# Designing a nanobody against a zinc ribbon family protein

The target is a zinc ribbon family protein from Tissierellia.

Target sequence: MSFFNIYVERENMDFYQPILCSFCGKYGRYEAYIEYHVLRFFCIPLFIVKKKFFAVSTCCNNVYLIKNREKGFMIKRKQGHNVFLLEKDLELLTENDCHGTEAAL

Starting nanobody, numbered sequentially along its chain: EVKLVESGGGLVQPGGSLRLSCAASGSISRFYEMGWYRQTPGKQRDLVADINNGGFTEYGDSVKGRFTISRDNTKNTVYLQMNSLKPEDTAVYYCYGATESDVLYWGQGTQVTVSS

Co-folded model of the target and the binder:
């Protein structure tokens, strides 16, 4: 469907959580982002299909999906000081997993 | 002001089915997204399913293929069809809605028990 596409915009949510990274073993932090997945017809934005929340670890630049949507919305509303992201809240994304497809998530 | 009301919970045998409903009442807000979380004692709420106002869905891994979420676009009502129920699905199921201003509302919860 070349007439319809999903366009992705990313915004920093000003959330920072110090971590000892279980992936690389170094100190770093999670930085949280929101992605807006917008359905477009040609170049015309129609509506936001999904708001997705991500954390990026600064020590190894891993990208994680924040699966706990309640925590994602709390961060978005600037209530992130009440939020602590656990490993169970996160899913590591890789290119081999094709997590960029909206239907798979 | 806005209130989510769940219904349809209960006791069912393994392999059985239930259909949960959740309707918004009170002052009508447009929910960008509605869905279901579930919680067992001593654990945090886990995603079961959600659906946005465009019909796009997401499912928790443990329920994918067995549960189906649907939404009545005209009434801020969401349904969860639960098939092939297992004892592991026993939990309190909470409806939720997220508004376009990113405010979450939660229902009171409805108990689902899967047991012989």
């Amino acid at each position: 469907m070349s007439f319809f596409n999903i366009y992705v915009e990313r915004e920093n949510m000003d959330f920072y959580q110090p971590i000892l990274c279980s992936f690389c073993g170094k100190y770093g932090r999670y930085e949280a982002y929101i992605e807006y997945h917008v359905l477009r017809f040609f170049c015309i934005p129609l509506f936001i299909v999904k708001k997705k929340f991500f954390a990026v670890s600064t020590c190894c630049n891993n990208v994680y999906l924040i699966k706990n949507r309640e925590k994602g919305f709390m961060i978005k509303r600037k209530q992130g000081h009440n939020v602590f992201l656990l490993e169970k809240d996160l899913e590591l994304l890789t290119e081999n997993d094709c997590h960029g497809t909206e239907a798979a998530l | 002001e806005v209130k989510l009301v769940e219904s349809g919970g209960g006791l069912v045998q393994p392999g059985g089915s239930l259909r949960l409903s959740c309707a918004a009442s009170g002052s009508i807000s447009r929910f960008y997204e509605m869905g279901w979380y579930r919680q067992t004692p001593g654990k945090q709420r886990d995603l079961v399913a959600d659906i946005n106002n465009g019909g796009f869905t997401e499912y928790g891994d443990s329920v994918k293929g067995r549960f189906t979420i649907s939404r009545d676009n005209t009434k801020n009502t969401v349904y969860l069809q639960m098939n092939s129920l297992k004892p592991e699905d026993t939990a309190v199921y909470y409806c939720y809605g997220a508004t376009e201003s990113d405010v979450l509302y939660w229902g009171q919860g409805t108990q689902v028990t899967v047991s012989s």

All structures and effects on binding described here come from computational prediction, not from laboratory measurement.

1. The first step is D102->G in the binder's CDR3. Of the two designs, the starting one is the better predicted binder, and it remains the baseline. D102 forms salt bridges with target K51 and K76, rests against F73, K76 and R77, and makes a backbone hydrogen bond to R77. With glycine, the binder cannot be placed reliably, plausibly because both the negative charge and the side-chain packing are gone.

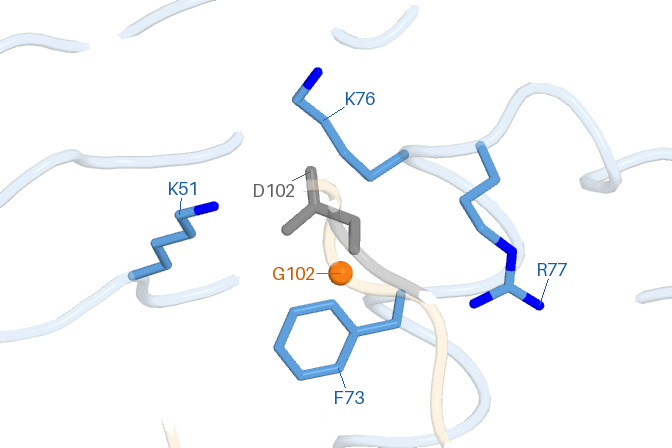
D102->G overlaid on the baseline pose, with the old side chain gray, the new residue orange, and target K51, F73, K76 and R77 blue. Dashes in these pictures mark polar contacts in a single prediction; the text counts only contacts that most of the models share.

2. With Y96->F in CDR3, the predicted interaction keeps about the strength of the baseline. Y96 only grazes target R69, and phenylalanine makes no lasting contact, so the hydroxyl seems to contribute little in this pose. Binder F56 also loses touch with target F47, at no evident cost. The mutation is not kept.

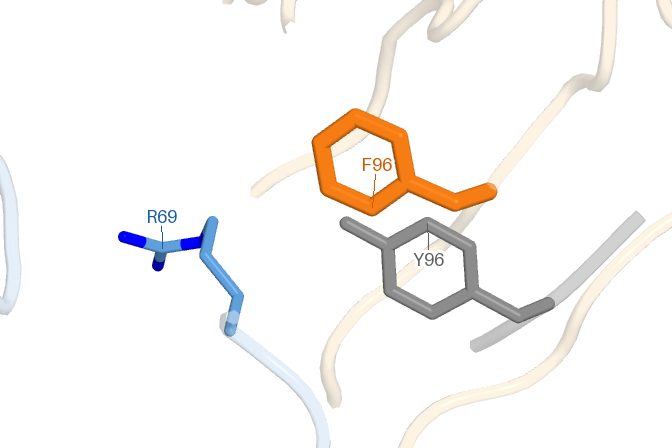
Y96->F beside target R69.

3. Under E58->Q + Y96->F + D102->N, predicted affinity moves downward. In the baseline, E58 in CDR2 pairs with target K50, and D102 with target K51 and K76. The amides keep roughly the same shapes without the charges, and no dependable binding arrangement emerges. Since Y96->F alone is neutral, the lost charges are the likelier cause, though this step cannot separate them.

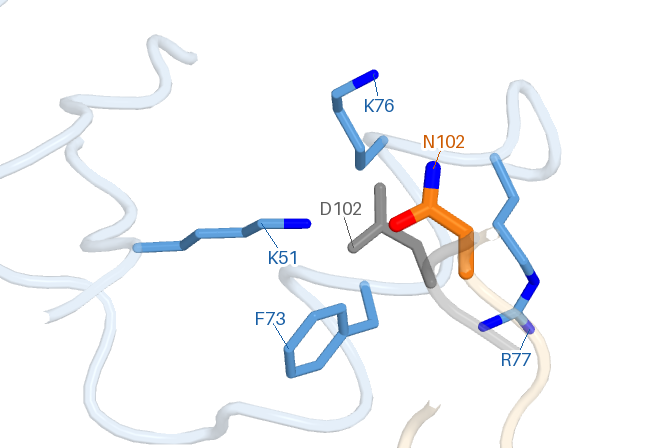
D102->N overlaid on the baseline pose, near target K51, F73, K76 and R77.

4. Between the baseline and the L104->R variant, the baseline is expected to bind better. L104 in CDR3 lies against E70 and F73 on a target helix. Arginine could in principle pair with E70, but the variant finds no settled position. A positive side chain may be poorly suited to an aromatic patch flanked by target R69 and R77.

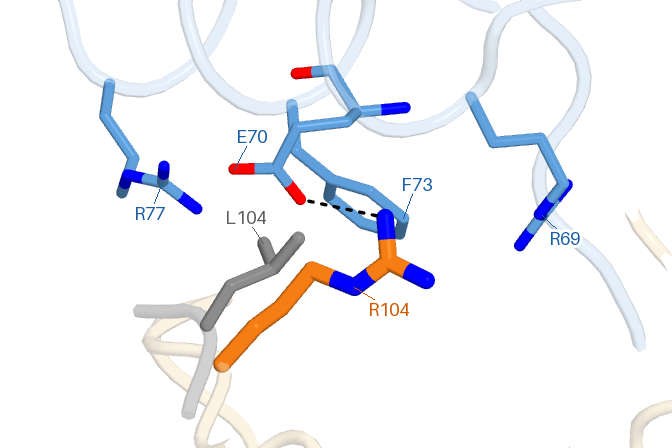
L104->R among target R69, E70, F73 and R77.

5. The D102->I variant's modelled interaction loses strength against the baseline. Isoleucine offers a nonpolar surface to target F73, but cannot replace the aspartate's salt bridges to target K51 and K76, and the docking becomes uncertain. Together with the glycine result, this suggests that simply filling the space is not enough.

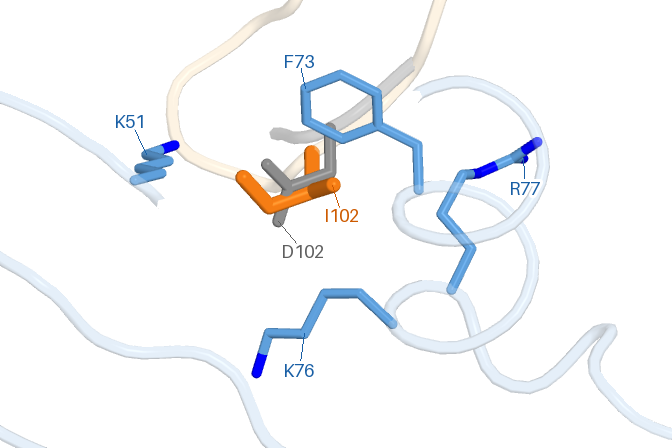
D102->I with target K51, F73, K76 and R77.

6. Under V103->F in CDR3, computed affinity stays about level. Valine only brushes target R77, whereas the phenylalanine ring lies against it, as aromatic rings often do with arginine. Meanwhile, binder D102 stops packing against target K76. The gain and loss may cancel, and the baseline is unchanged.

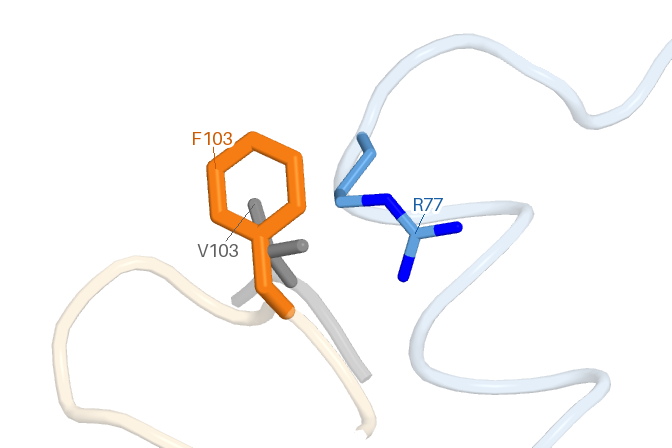
V103->F next to target R77.

7. When Y32->M + E58->Q is set against the baseline, the better predicted binder is the baseline. Y32 in CDR1 leans on target K51, and E58 pairs with the adjacent target K50. The variant gives up both a ring and a charge along this strand and has no trustworthy placement. Either loss could be responsible.

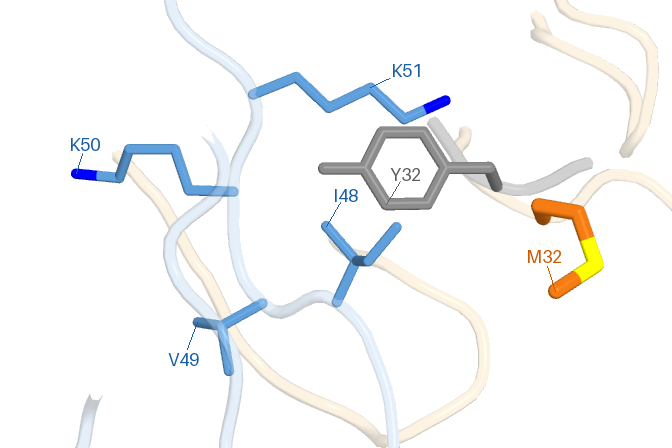
Y32->M alongside target I48, V49, K50 and K51.

8. With D102->E + V103->W + L104->N, the predicted interaction is weaker than the baseline's, and its geometry is unresolved. Glutamate retains the charge facing target K51 and K76 but carries it farther out. Tryptophan adds bulk near target R77, and asparagine puts a polar group where leucine covers target F73. The blame cannot be assigned to any one of them.

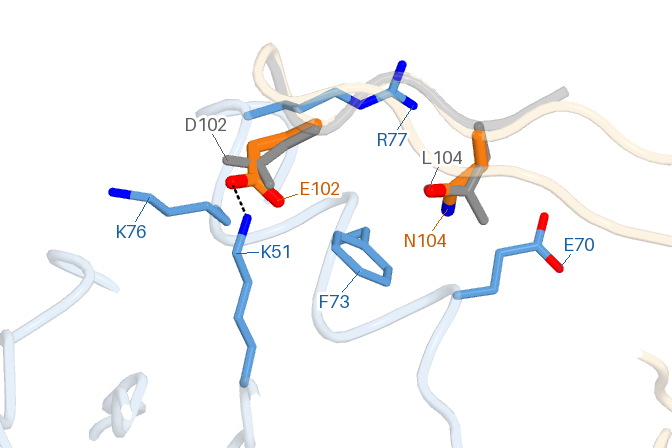
D102->E and L104->N with target K51, E70, F73, K76 and R77.

9. Under E33->D + N52->F + G54->D, expected affinity falls. In the baseline, E33 in CDR1 bridges to target K50 and R69, while in CDR2, N52 hydrogen-bonds to the backbone of target V49 and G54 skims target F47. The variant has no well-defined pose. A shorter acid may not reach, phenylalanine's side chain cannot make that hydrogen bond, and a charge may sit badly beside F47; any of these could contribute.

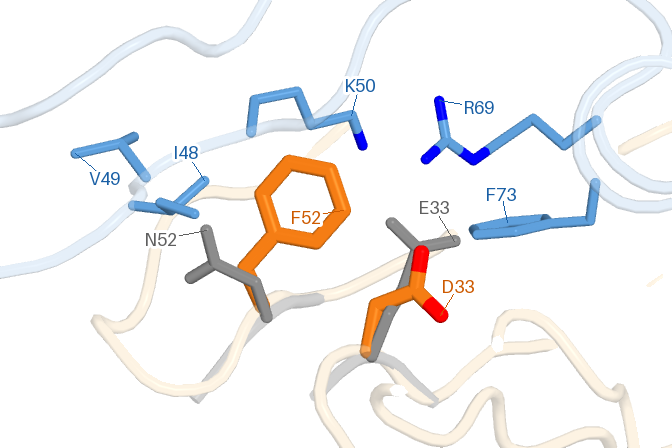
N52->F and E33->D overlaid on the baseline pose, near target I48, V49, K50, R69 and F73.

10. Of the baseline and the E33->W variant, the better predicted binder is the variant, which becomes the new baseline. Tryptophan trades the salt bridges to target K50 and R69 for packing against R69, and the pose shifts. Binder framework residue Y37 now hydrogen-bonds to target N68 and the backbone of E70. Binder D50 and E58 lose their pairing with target K50, and binder F56 leaves target F47. The broad ring and the new fit apparently outweigh the lost charge pairs.

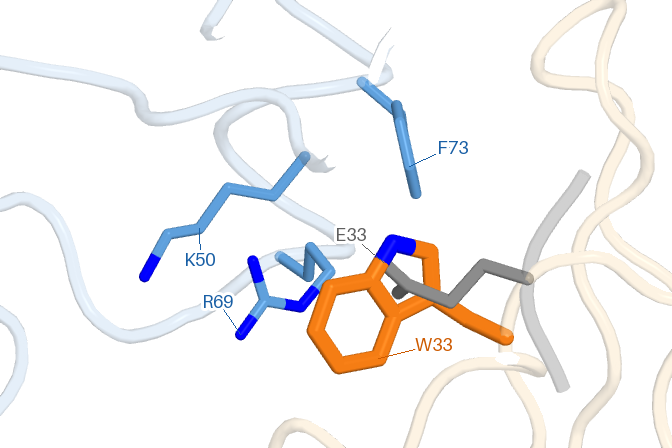
E33->W with target K50, R69 and F73.

11. The W33->E + D102->S + V103->E variant loses a great deal of predicted strength against the baseline, and cannot be docked with confidence. It removes the ring from target R69, removes the acid that pairs with target K51 and K76, and adds an acid near target R77. Earlier steps make the first two mutations likely liabilities, and the added glutamate does not rescue the combination.

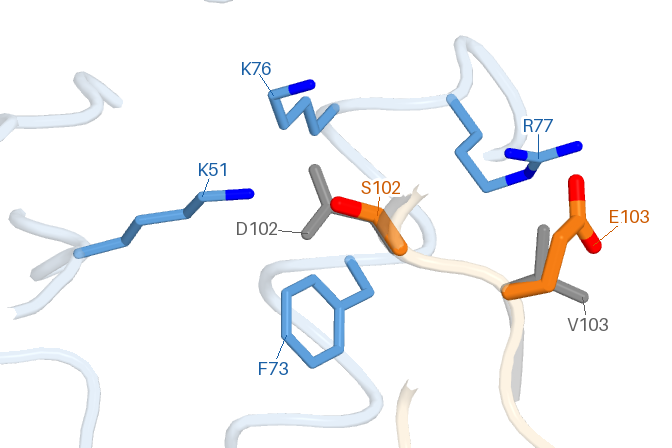
D102->S and V103->E overlaid on the baseline pose, near target K51, F73, K76 and R77.

12. Under G54->F + L104->W, modelled affinity drops sharply. In the baseline, G54 has no stable contact and L104 sits against target E70 and F73. Both mutations add large rings, and no reliable complex results. The extra bulk may be hard to accommodate, but the contacts do not reveal the cause.

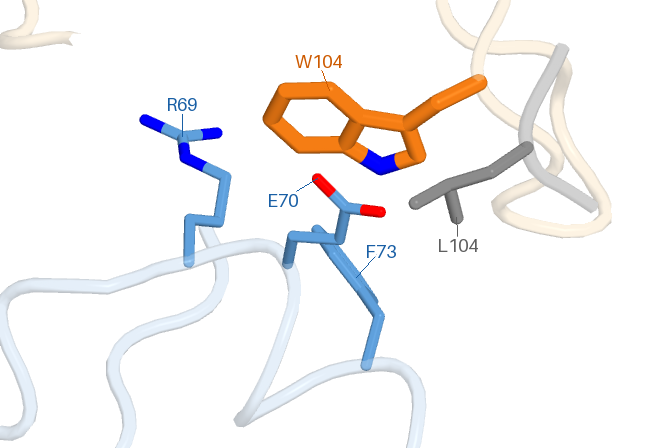
L104->W near target R69, E70 and F73.

13. Comparing G54->F + A98->V + L104->W with the baseline, the variant is by far the better predicted binder, and all three mutations are carried forward. F54 meets target F47, V98 keeps alanine's contact with target F73, and W104 spreads over target R69, E70 and F73. The pose shifts again: binder W33 leaves target R69 to hydrogen-bond with the V49 backbone, binder Y32 and Q44 reach target I48 and K88 respectively, and binder Y37 releases target N68. Only A98->V distinguishes this variant from step 12, so valine makes the difference in this setting. It may fill space beside F73 and let the larger rings settle, although its effect without them is untested.

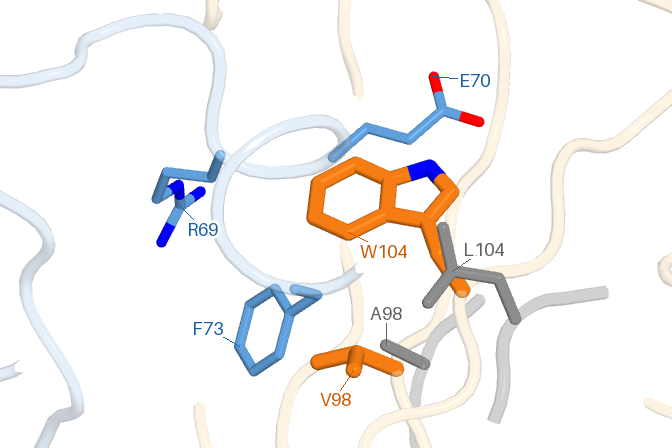
L104->W and A98->V near target R69, E70 and F73.

14. With F54->L + E58->Q, the computed interaction is far weaker than the baseline's. In the current pose, F54 rests on target F47, and E58 once again forms a salt bridge with target K50. Leucine is nonpolar but lacks the flat ring, glutamine lacks the charge, and the binder's position becomes uncertain. Either mutation, or both, may account for this.

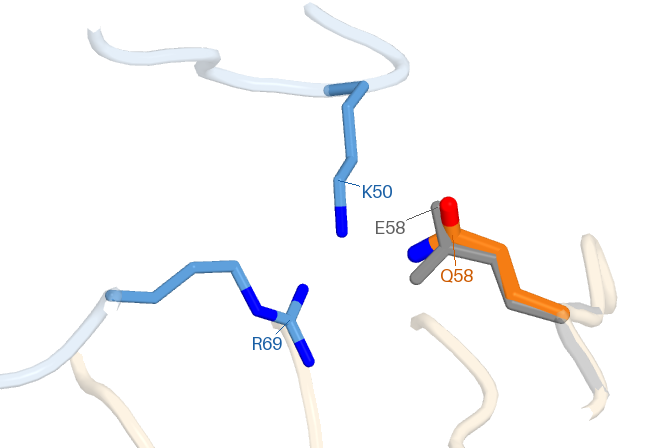
E58->Q overlaid on the baseline pose, near target K50 and R69.

15. Under N52->W + D102->Y, predicted affinity falls steeply, with no convincing bound arrangement. N52 hydrogen-bonds to the backbone of target V49, while D102 pairs with target K51 and touches F73 and R77. Large aromatics are probably poor substitutes for these short polar side chains, whose interactions depend on spacing and, for D102, charge.

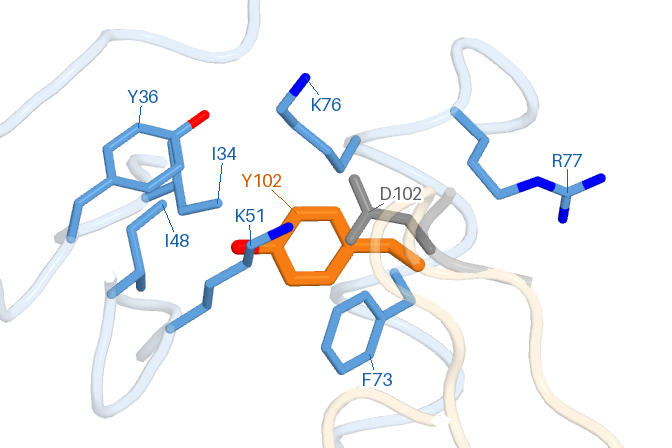
D102->Y overlaid on the baseline pose, among target residues including K51, F73, K76 and R77.

16. Between the baseline and D50->S + Y96->R, the baseline is expected to bind much better. Both original residues now engage target R69, D50 through a salt bridge and Y96 through a hydrogen bond. The variant removes a negative charge and introduces a positive one beside that arginine. Repulsion in place of attraction could explain why it finds no stable placement.

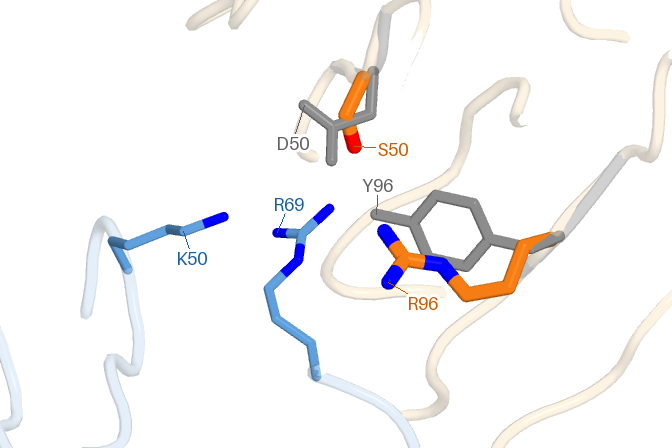
Y96->R and D50->S overlaid on the baseline pose, near target K50 and R69.

17. The Y32->F + V103->W variant gains predicted strength over the baseline, and both mutations are kept. F32 gives up tyrosine's hydrogen bonds to the backbone of target V49, K50 and K51, but lies along the strand from I48 to K51. W103 contacts target R77, as valine does in this pose, with a broader face to offer. Binder D102 regains its salt bridge to target K76 and its backbone hydrogen bond to R77, and binder Q44 hydrogen-bonds to the backbone of target K88. A closer overall fit may be the reason, but neither mutation can be credited alone.

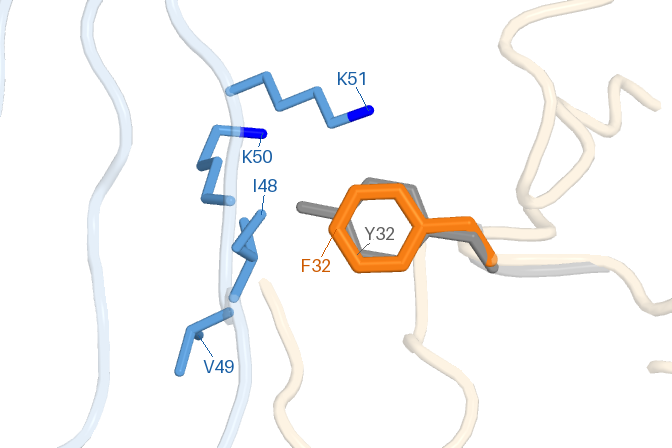
Y32->F alongside target I48, V49, K50 and K51.

18. Under D102->W, modelled affinity moves far downward. The aspartate pairs with target K51 and K76 and contacts F73 and R77, whereas the tryptophan variant cannot be positioned reliably. Glycine, isoleucine and tryptophan have now each done worse as single mutations here despite their very different sizes, which points to the missing charge.

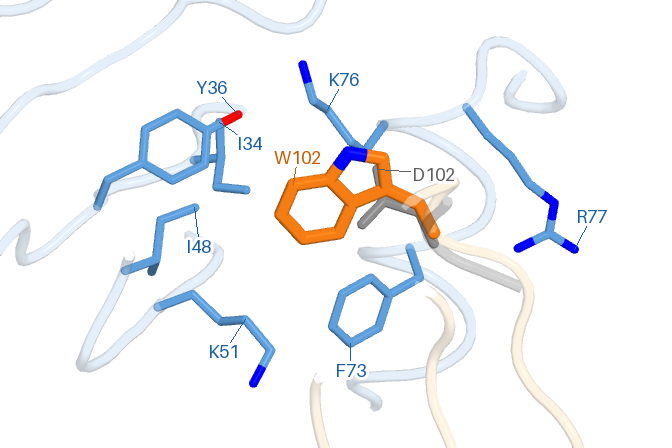
D102->W among target residues including K51, F73, K76 and R77.

19. Of the baseline and F54->I + Y96->F + V98->T, the baseline is much the better predicted binder. I54 still touches target F47 and T98 still touches target F73, but F96 cannot hydrogen-bond to target R69 and merely brushes it. Binder W33 and Q44 lose their hydrogen bonds to the target backbone, and binder F56 slips off target F47. Several small losses may add up. Y96->F is neutral in step 2, but there the hydroxyl has no bond to the target to lose.

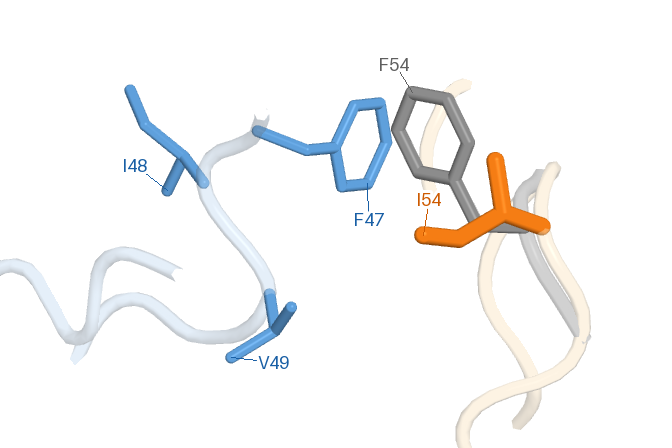
F54->I beside target F47, I48 and V49.

The best design overall is the one from step 17, which is predicted to bind far better than the starting nanobody and has a confidently modelled interface. It carries Y32->F + E33->W + G54->F + A98->V + V103->W + L104->W.

Final sequence: EVKLVESGGGLVQPGGSLRLSCAASGSISRFFWMGWYRQTPGKQRDLVADINNFGFTEYGDSVKGRFTISRDNTKNTVYLQMNSLKPEDTAVYYCYGVTESDWWYWGQGTQVTVSS

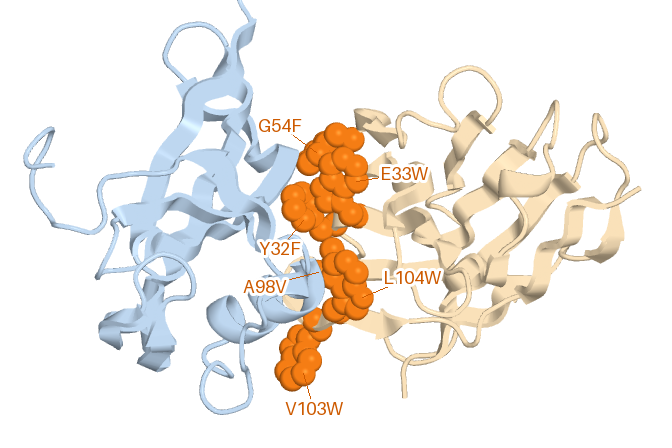
The whole final complex, with the target pale blue, the binder pale orange, and side chains that differ from the start as orange spheres.

The predictions favor a binder that covers two target surfaces with mostly aromatic side chains. Along the target strand from F47 to K51, these are binder F32, W33, F54 and F56, with W33 and the small amide N52 hydrogen-bonding to the target's V49 backbone. On the target helix from R69 to R77, they are binder W103 and W104, with the compact, nonpolar V98 against target F73. The combination of F54 and W104 is favored with valine at binder position 98 and disfavored with alanine.

The predictions also favor specific polar partners for the target's positive charges. The best supported is binder D102, facing target K51 and K76. Binder E58 pairs with target K50, and binder D50 and Y96 hold target R69, though the evidence for their importance comes from combined mutations. From the binder framework, Y37, Q44 and W106 add hydrogen bonds to target R69, the K88 backbone and E70, respectively.

The clearest things to avoid are removing the acid at binder position 102 and putting arginine at 104. Combined mutations also argue against arginine at 96, bulky rings at 52, and loss of charge at 50 or 58. Not every salt bridge is worth keeping, as E33->W shows, and after a shift in pose each position needs to be judged again by its new contacts.